Scientist: The target is a HIT family protein from Gammaproteobacteria: MSVKLHPQLQADTYTLGQICDCTLLLHKNALIPWFILVPDTNENEIFKLTANHQAQINNATNQLAHFVESHFKTDKLNIATIGNIVAQLHIHIIGRFTDDFCWPAPVWGQADFAEYKEQDLLSIKQTLIDNKLIFI

The starting antibody Fv, numbered sequentially along each chain, is: VH: QVQLQQPGTELVKPGASVKLSCKASGYTFTNYYIHWVKQRPGQGLEWIGHIDPDDGETNYNEKFKRMATLTVDKSSSTAYMQLSSLTSEDSAVYYCARTRPTYYGPFPYWGQGTSVTVSS VL: EIQMTQTTSSLSASLGDRVTISCRASQDISDYLNWYQQKPDGTVKLLIYYASILRSGVPSRFSGSGSGTDYSLTISNLEQEDIATYFCQQYDDDLRTFGGGTKLEIK

Folding the sequences together gives this model.
């Protein structure tokens, strides 16, 4: 039903549910609110998708971005696709703060790490469900 | 630059109340919690509580709940702590500090502290 | 409530020394521990959070270590500006608690 995740994406993240036709992931590093959308596709590049599929992904990205900004009170968002190590198409939506652990650098290549508490993970998931952003 | 500005001193009579201010600048005031911390002379630090400036929600250390009241004024980006029924044990330096609202985290920014002296 | 203990209340050391300040929690706090520096003028700065993560802009001669109930702050190559009182703080619980502090003096 859902897309098969690349092993590295699965290892680095918690699966939160589905948003539109994307799988929603949360990166395990609790230092920053770092979400990842994985579209249901075998293509590795957004521009190769149909116009309708690209519009659906943009809608999911925008809905998630609004949630991240309002829930975490972010100073900025970083929204990006990279794919140099994990080629499977995935979109990062990252909440940033001017006092976050690596500001102004992007979060990639940073060694600092903290684990989520289980209650914080459950709270994030429940808030997403309550706002009707994800389904299981 | 992020600043939390506090008045330097307050002199108060026993039994009276005092309202301490913490004026924030250099950031979006409603996006971060304001915490208050007590330090008696030559002693350690005690957490009093915090307030979410966005909706006014508070959380208190039970030890201080009956004497401390945290409020904010969004229009002036100022947090307040009112201390009531003061005794000599309440003579201390009181700091405000800032954290993010969603997760446990450190206090990366502190005010300079207000020294409160309770004497007759 | 989670009690934080810094058994050494004051410590003297020489410039260039390596100093270790200890902090013990009354229960496992899962690395949710901060270290603060309070200068003699009362100014408080965050040095380290989540037990070992150095805040941006803090000199690399500061480091944090430990786990469970036992944590340490290490200052290598001690400098004159390091004259201060150092506090640990746990944030595993909503009720944040601090250690009693360790005053560091340069002899």
């Amino acid at each position: 039903m859902s897309v098969k995740l690349h092993p590295q994406l699965q290892a680095d993240t918690y699966t939160l549910g589905q948003i539109c036709d994307c799988t929603l992931l949360l990166h395990k590093n609790a230092l920053i609110p770092w979400f990842i959308l994985v579209p249901d596709t075998n293509e590795n590049e957004i521009f190769k998708l149909t116009a309708n599929h690209q519009a659906q992904i943009n809608n999911a990205t925008n809905q998630l971005a609004h949630f991240v900004e309002s829930h975490f009170k972010t100073d900025k968002l970083n929204i990006a696709t990279i794919g140099n190590i994990v080629a499977q198409l995935h979109i990062h939506i990252i909440g940033r703060f001017t006092d976050d652990f690596c500001w102004p650098a992007p979060v990639w290549g940073q060694a600092d790490f903290a684990e989520y508490k289980e209650q914080d993970l459950l709270s994030i998931k429940q808030t997403l469900i309550d706002n009707k952003l994800i389904f299981i | 630059q992020v600043q939390l500005q506090q008045p330097g001193t307050e002199l108060v009579k026993p039994g009276a109340s005092v309202k301490l201010s913490c004026k924030a600048s250099g950031y979006t005031f409603t996006n971060y919690y304001i915490h208050w911390v007590k330090q008696r002379p030559g002693q350690g630090l005690e957490w009093i509580g915090h307030i979410d400036p966005d909706d006014g929600e508070t959380n208190y250390n039970e030890k201080f709940k009956r004497m401390a009241t945290l409020t904010v004024d969004k229009s002036s980006s100022t947090a307040y702590m009112q201390l009531s029924s003061l005794t000599s044990e309440d003579s201390a330096v009181y700091y405000c500090a800032r954290t993010r609202p969603t997760y446990y985290g450190p206090f990366p920014y502190w005010g300079q502290g207000t020294s409160v002296t309770v004497s007759s | 409530e989670i009690q934080m203990t810094q058994t050494t209340s004051s410590l003297s050391a020489s410039l260039g020394d390596r100093v270790t300040i200890s902090c013990r929690a009354s229960q496992d706090i899962s690395d949710y521990l901060n270290w603060y520096q309070q200068k003699p003028d009362g100014t408080v700065k965050l040095l380290i959070y989540y037990a070992s993560i150095l805040r941006s802009g803090v000199p690399s001669r500061f480091s944090g270590s430990g786990s469970g109930t036992d944590y340490s702050l290490t200052i290598s190559n001690l400098e004159q500006e390091d004259i201060a009182t150092y506090f640990c703080q746990q944030y595993d619980d909503d009720l944040r608690t601090f250690g009693g502090g360790t005053k560091l003096e340069i002899k």

All structures and binding outcomes here are computer predictions, not measurements.

Heavy Asn31, in CDR-H1, rests against target Lys73 and hydrogen-bonds to its backbone. What would you anticipate from N31D?

Colleague: A predicted decline, with no reliable pose. Aspartate might seem to suit a lysine, but it lacks the amide hydrogens that a backbone carbonyl may need.

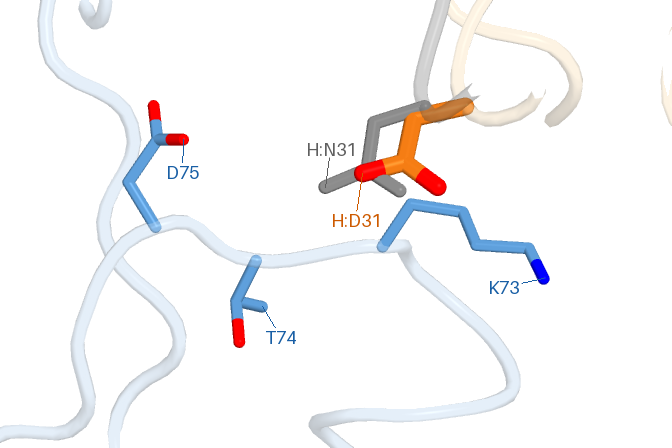
Heavy N31D near target Lys73, Thr74 and Asp75, with the old side chain gray, the new orange and target residues blue. Each close-up shows one of several predicted models, with close polar atoms joined by dashes; some don't hold up in repeat predictions, and the text doesn't count them.

Scientist: Light Tyr50, in CDR-L2, touches target Ala114 and hydrogen-bonds to the Glu115 backbone. What consequence does Y50E have?

Colleague: Predicted binding becomes much weaker, and the model cannot settle on a pose. An acid is probably unwelcome beside target Glu115.

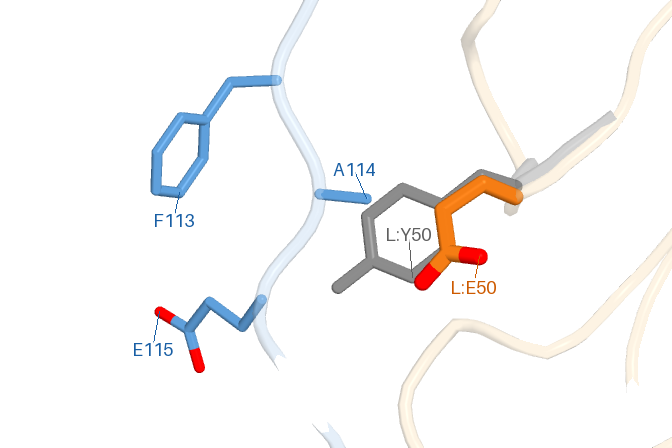
Light Y50E near target Phe113, Ala114 and Glu115.

Scientist: In CDR-H3, heavy Pro101 grazes target Lys73, and heavy Tyr103 lies against target Phe72 and Tyr116. Should P101N+Y103P bind worse than the reference?

Colleague: Yes, far worse by prediction, with no trustworthy pose. Moving a proline and removing a ring could disrupt the loop, but this mutant cannot separate the mutations.

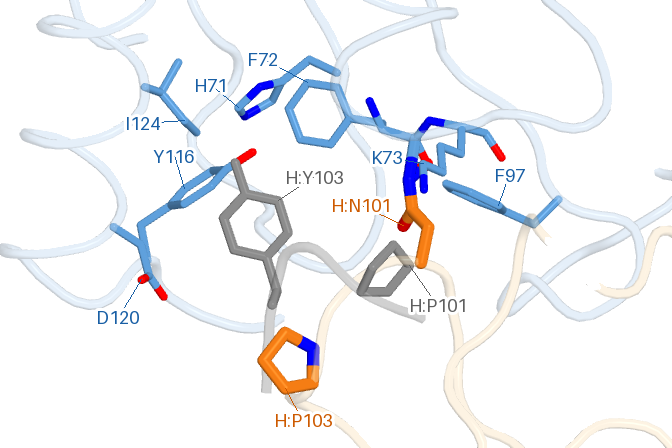
Heavy P101N+Y103P near target Phe72, Lys73 and Tyr116.

Scientist: Back to light Tyr50, beside target Ala114 and Glu115. Y50R: gain, loss or wash?

Colleague: A predicted wash, so tyrosine stays. Arginine reproduces both contacts, presumably because it also has a long reach and a hydrogen-bond donor at its tip. Light Tyr32 loses its own bond to the target's Glu115 backbone.

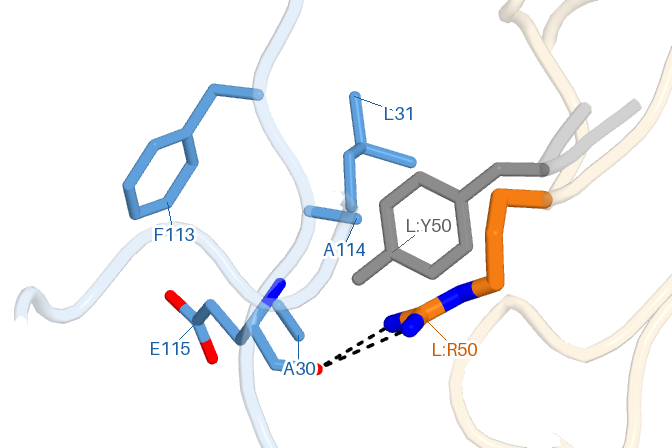
Light Y50R near target Ala114 and Glu115.

Scientist: How does light Y50W, at that same backbone contact, affect the favourability of binding?

Colleague: It drops sharply in the model, leaving the pose uncertain. Tryptophan has a donor, but its broad, rigid ring may hold it in the wrong place.

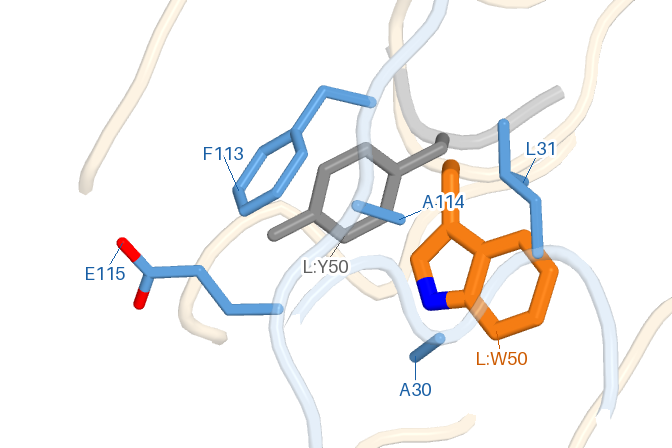
Light Y50W near target Leu31, Ala114 and Glu115.

Scientist: Light Y50F keeps the ring that meets target Ala114, without the hydroxyl. Keep or toss?

Colleague: Toss; predicted binding is far worse, with no dependable pose. Alongside arginine's result, that suggests a well-placed donor matters more here than aromaticity.

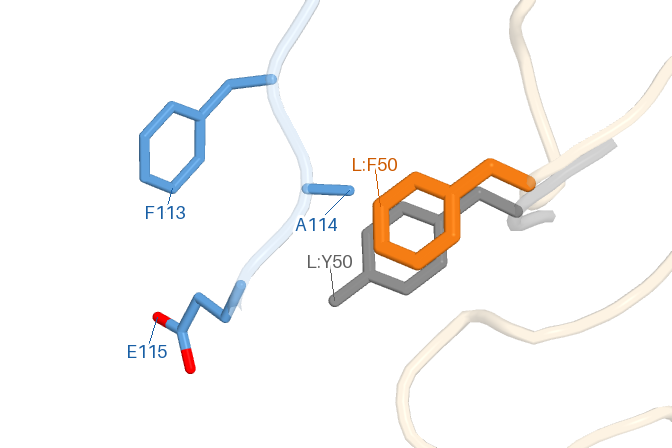
Light Y50F near target Phe113, Ala114 and Glu115.

Scientist: Light Tyr32, in CDR-L1, also bonds to the target's Glu115 backbone, and it leans on Lys117. What do you expect from Y32F?

Colleague: A predicted improvement, making this the reference. Phenylalanine stays against Lys117, and heavy Tyr103 gains a hydrogen bond to target His71. Besides the hydroxyl's bond, the mutant loses light Asp92's salt bridge to Lys117, heavy Thr102's packing with target Phe72 and heavy Tyr103's with target Tyr116. The ring seems sufficient, though the contacts don't fully explain the gain.

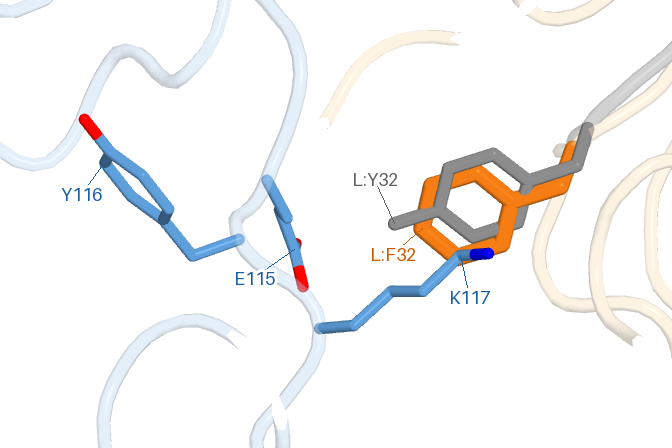
Light Y32F near target Glu115, Tyr116 and Lys117.

Scientist: Heavy Arg98, in CDR-H3, forms a salt bridge with target Asp99. What does R98Q do?

Colleague: Computed binding weakens. Neutral glutamine makes no lasting target contact, and heavy Tyr103 loses its bond to target His71. Nothing appears to compensate for the missing bridge.

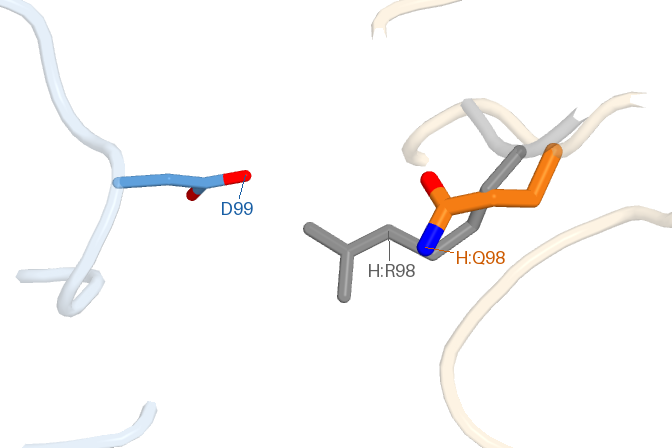
Heavy R98Q near target Asp99.

Scientist: Should heavy R98N, replacing that same partner of target Asp99, bind worse than the reference?

Colleague: No, it is predicted to bind about the same, and arginine stays. The bridge and the His71 bond go again, but heavy Tyr32 now hydrogen-bonds to Asp99, and heavy Thr102 regains target Phe72. Those contacts may cover the loss.

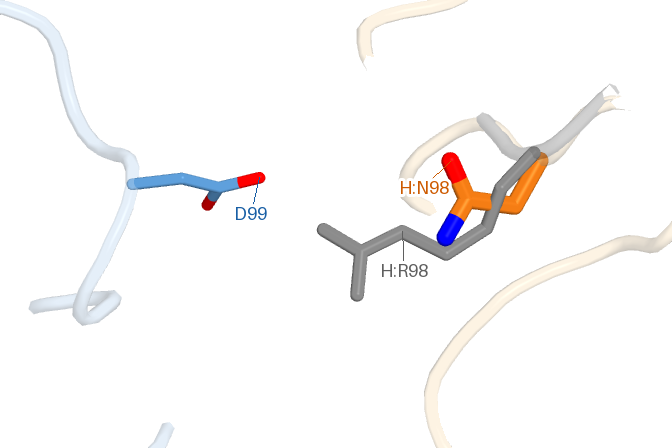
Heavy R98N near target Asp99.

Scientist: Heavy Thr102 only brushes target His71 and Phe72 in the reference, and light Asp31 has no steady partner. T102L+D31K: gain, loss or wash?

Colleague: A predicted gain, and both carry forward. Leucine settles against His71, while lysine stays unengaged. Extra nonpolar surface may help, as may positive charge near an acidic target, but neither mutation can be credited alone.

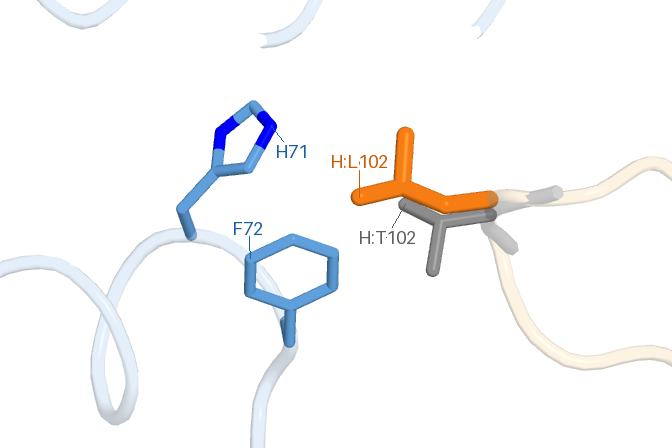
Heavy T102L near target His71 and Phe72.

Scientist: Heavy Tyr32 skims target Asp75, Phe97 and Asp99, while heavy Tyr104 has no stable contact. How does Y32N+Y104I affect favourability?

Colleague: It rises in the model, so the pair joins the reference. Asparagine holds no target residue, and isoleucine only grazes target Lys117. The contacts leave this gain unexplained.

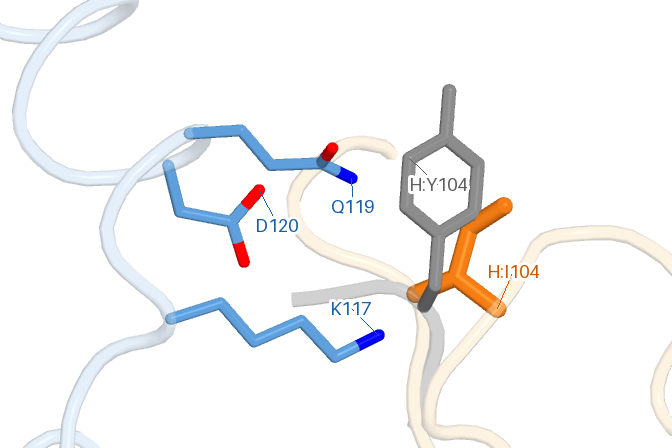
Heavy Y104I near target Lys117, Gln119 and Asp120.

Scientist: Heavy Tyr103 now bonds to target His71 and nestles among Phe72, Asp120 and Ile124. Y103P: keep or toss?

Colleague: Toss; predicted binding worsens. Proline touches target Tyr116 and Asp120, heavy Leu102 moves from target His71 to Pro33 and Phe97, and heavy Asp52 pairs with target Lys73. That apparently cannot replace a large polar ring lying between the target's helices.

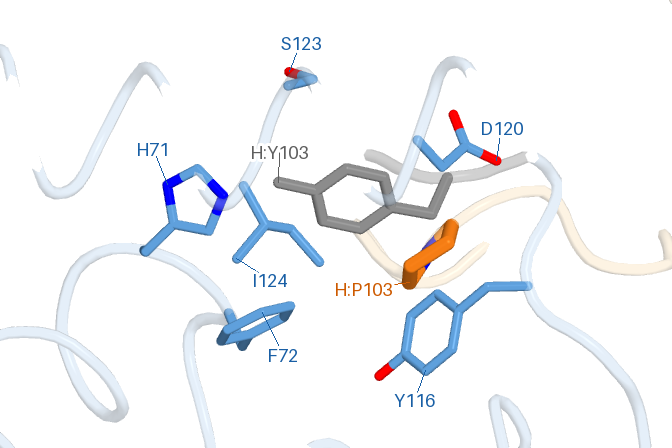
Heavy Y103P near target His71, Phe72, Asp120 and Ile124.

Scientist: Suppose that tyrosine changes together with light Arg96, a CDR-L3 residue without steady target contact. What would you anticipate from heavy Y103P+light R96W?

Colleague: A predicted decline. Proline keeps only target Asp120, and tryptophan finds no partner. The pose shifts: heavy Leu102 trades target His71 for Phe97, heavy Ile104 reaches target Ala30 and Leu31, and light Tyr50 loses target Phe113 and its Glu115 backbone bond. Tryptophan does not seem to make up for the missing tyrosine.

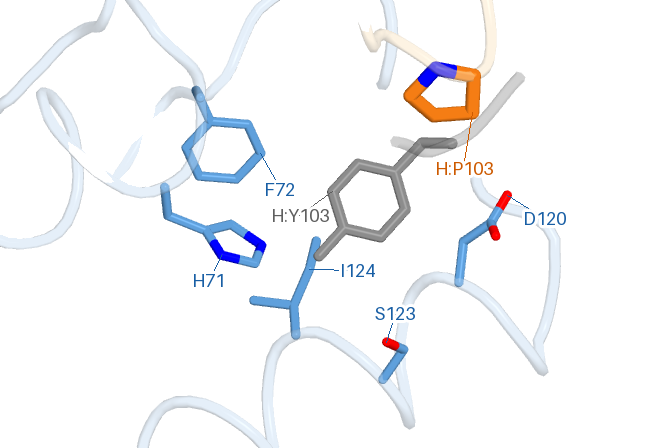
Heavy Y103P near target Phe72, Asp120 and Ile124.

Scientist: Heavy Pro101 barely reaches target Lys73. What follows from P101N alone?

Colleague: Modelled binding weakens. Asparagine makes no steady contact, and heavy Leu102 leaves target His71, although heavy Arg100 gains packing with target Asp99. Proline's rigidity probably helps position its neighbours.

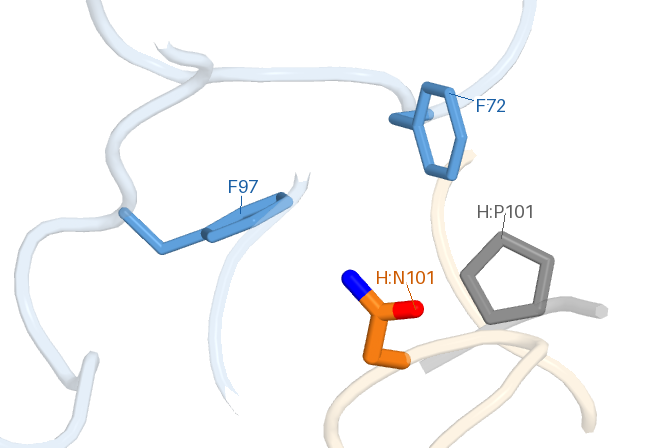
Heavy P101N near target Phe72 and Phe97, with the old binder overlaid on the new pose.

Scientist: Heavy Tyr103 still sits by target His71, Phe72, Asp120 and Ile124, and heavy Tyr109 lightly touches target Asp99. Should Y103N+Y109G bind worse?

Colleague: Yes, it is predicted to. Asparagine merely brushes target Lys117, and glycine holds nothing. Losing the ring at 103 is a plausible cause, though the glycine could contribute.

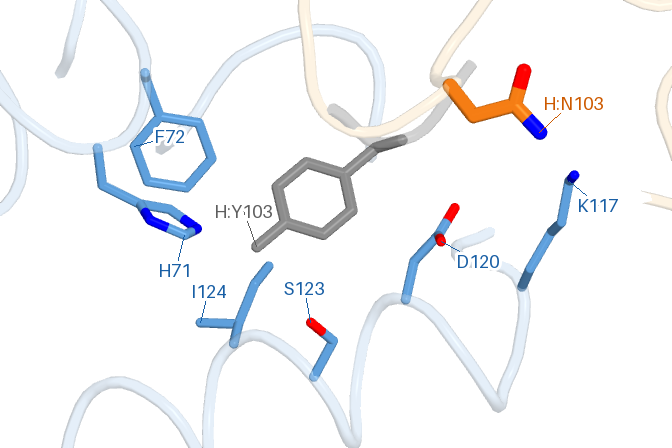
Heavy Y103N near target His71, Phe72, Lys117 and Asp120.

Scientist: Heavy Pro106, in CDR-H3, has no lasting target contact. P106Y: gain, loss or wash?

Colleague: A predicted gain, and it becomes the reference. Tyrosine makes no steady contact either, so it probably acts by reshaping the loop. Heavy Pro101 now meets target Phe72, heavy Leu102 moves from target His71 to Pro33, and heavy Asp52 takes over the bridge to target Lys73 from heavy Asp54. Light Tyr50 loses its bond to the target's Glu115 backbone.

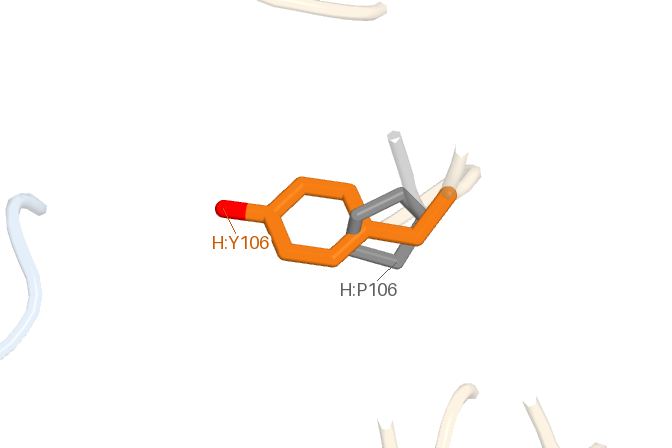
Heavy P106Y, with no target residue close enough to draw.

Scientist: Heavy Asp54, in CDR-H2, now just skims target Lys73. Heavy Tyr103 bonds to target His71 and contacts Phe72, Tyr116, Asp120 and Ile124. How does D54L+Y103H affect favourability?

Colleague: It is essentially unchanged in the model, so the reference stands. Leucine likewise skims Lys73. Histidine gives up His71 and Phe72 but keeps the others and hydrogen-bonds to Asp120. A smaller polar ring seems tolerable, at least in this pairing.

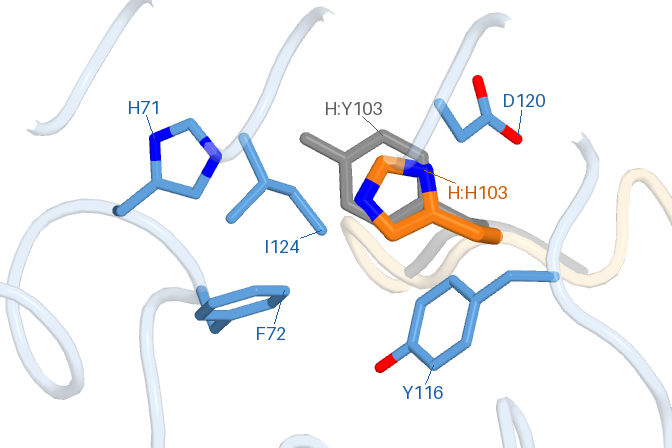
Heavy Y103H near target Tyr116, Asp120 and Ile124.

Scientist: Which design comes out best overall?

Colleague: The one carrying heavy Y32N+T102L+Y104I+P106Y and light D31K+Y32F. It is predicted to bind far better than the start, with a confidently modelled interface: VH: QVQLQQPGTELVKPGASVKLSCKASGYTFTNNYIHWVKQRPGQGLEWIGHIDPDDGETNYNEKFKRMATLTVDKSSSTAYMQLSSLTSEDSAVYYCARTRPLYIGYFPYWGQGTSVTVSS VL: EIQMTQTTSSLSASLGDRVTISCRASQDISKFLNWYQQKPDGTVKLLIYYASILRSGVPSRFSGSGSGTDYSLTISNLEQEDIATYFCQQYDDDLRTFGGGTKLEIK

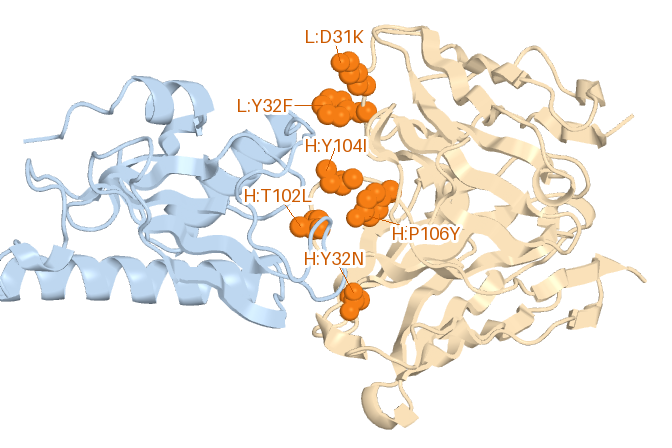
The final complex, with the target pale blue, the binder pale orange and side chains that differ from the start as orange spheres.

Scientist: So what does this target want from a binder?

Colleague: The predictions favor a CDR-H3 that combines packing with charge pairing. Heavy Tyr103 supplies a polar ring among target His71, Phe72, Tyr116, Asp120 and Ile124. Nonpolar heavy Leu102 covers target Pro33 and Phe97, and heavy Ile104 covers target Ala30 and Leu31, though each arrived with another mutation. Proline at heavy 101 and tyrosine at 106 appear to shape the loop. Heavy Arg98 and Arg100 pair with target Asp99, and Arg100 with Asp75 too, while heavy Asn31 and Asp52 hold target Lys73.

In the light chain, they favor a plain ring at 32 against target Lys117 and a long hydrogen-bond donor at 50, where tyrosine ends up lying along target Phe113 to Glu115 and bonding to Glu115. They disfavor glutamate, phenylalanine or tryptophan at light 50. In the heavy chain, they disfavor aspartate at 31, glutamine at 98, asparagine at 101 and giving up the aromatic ring at 103.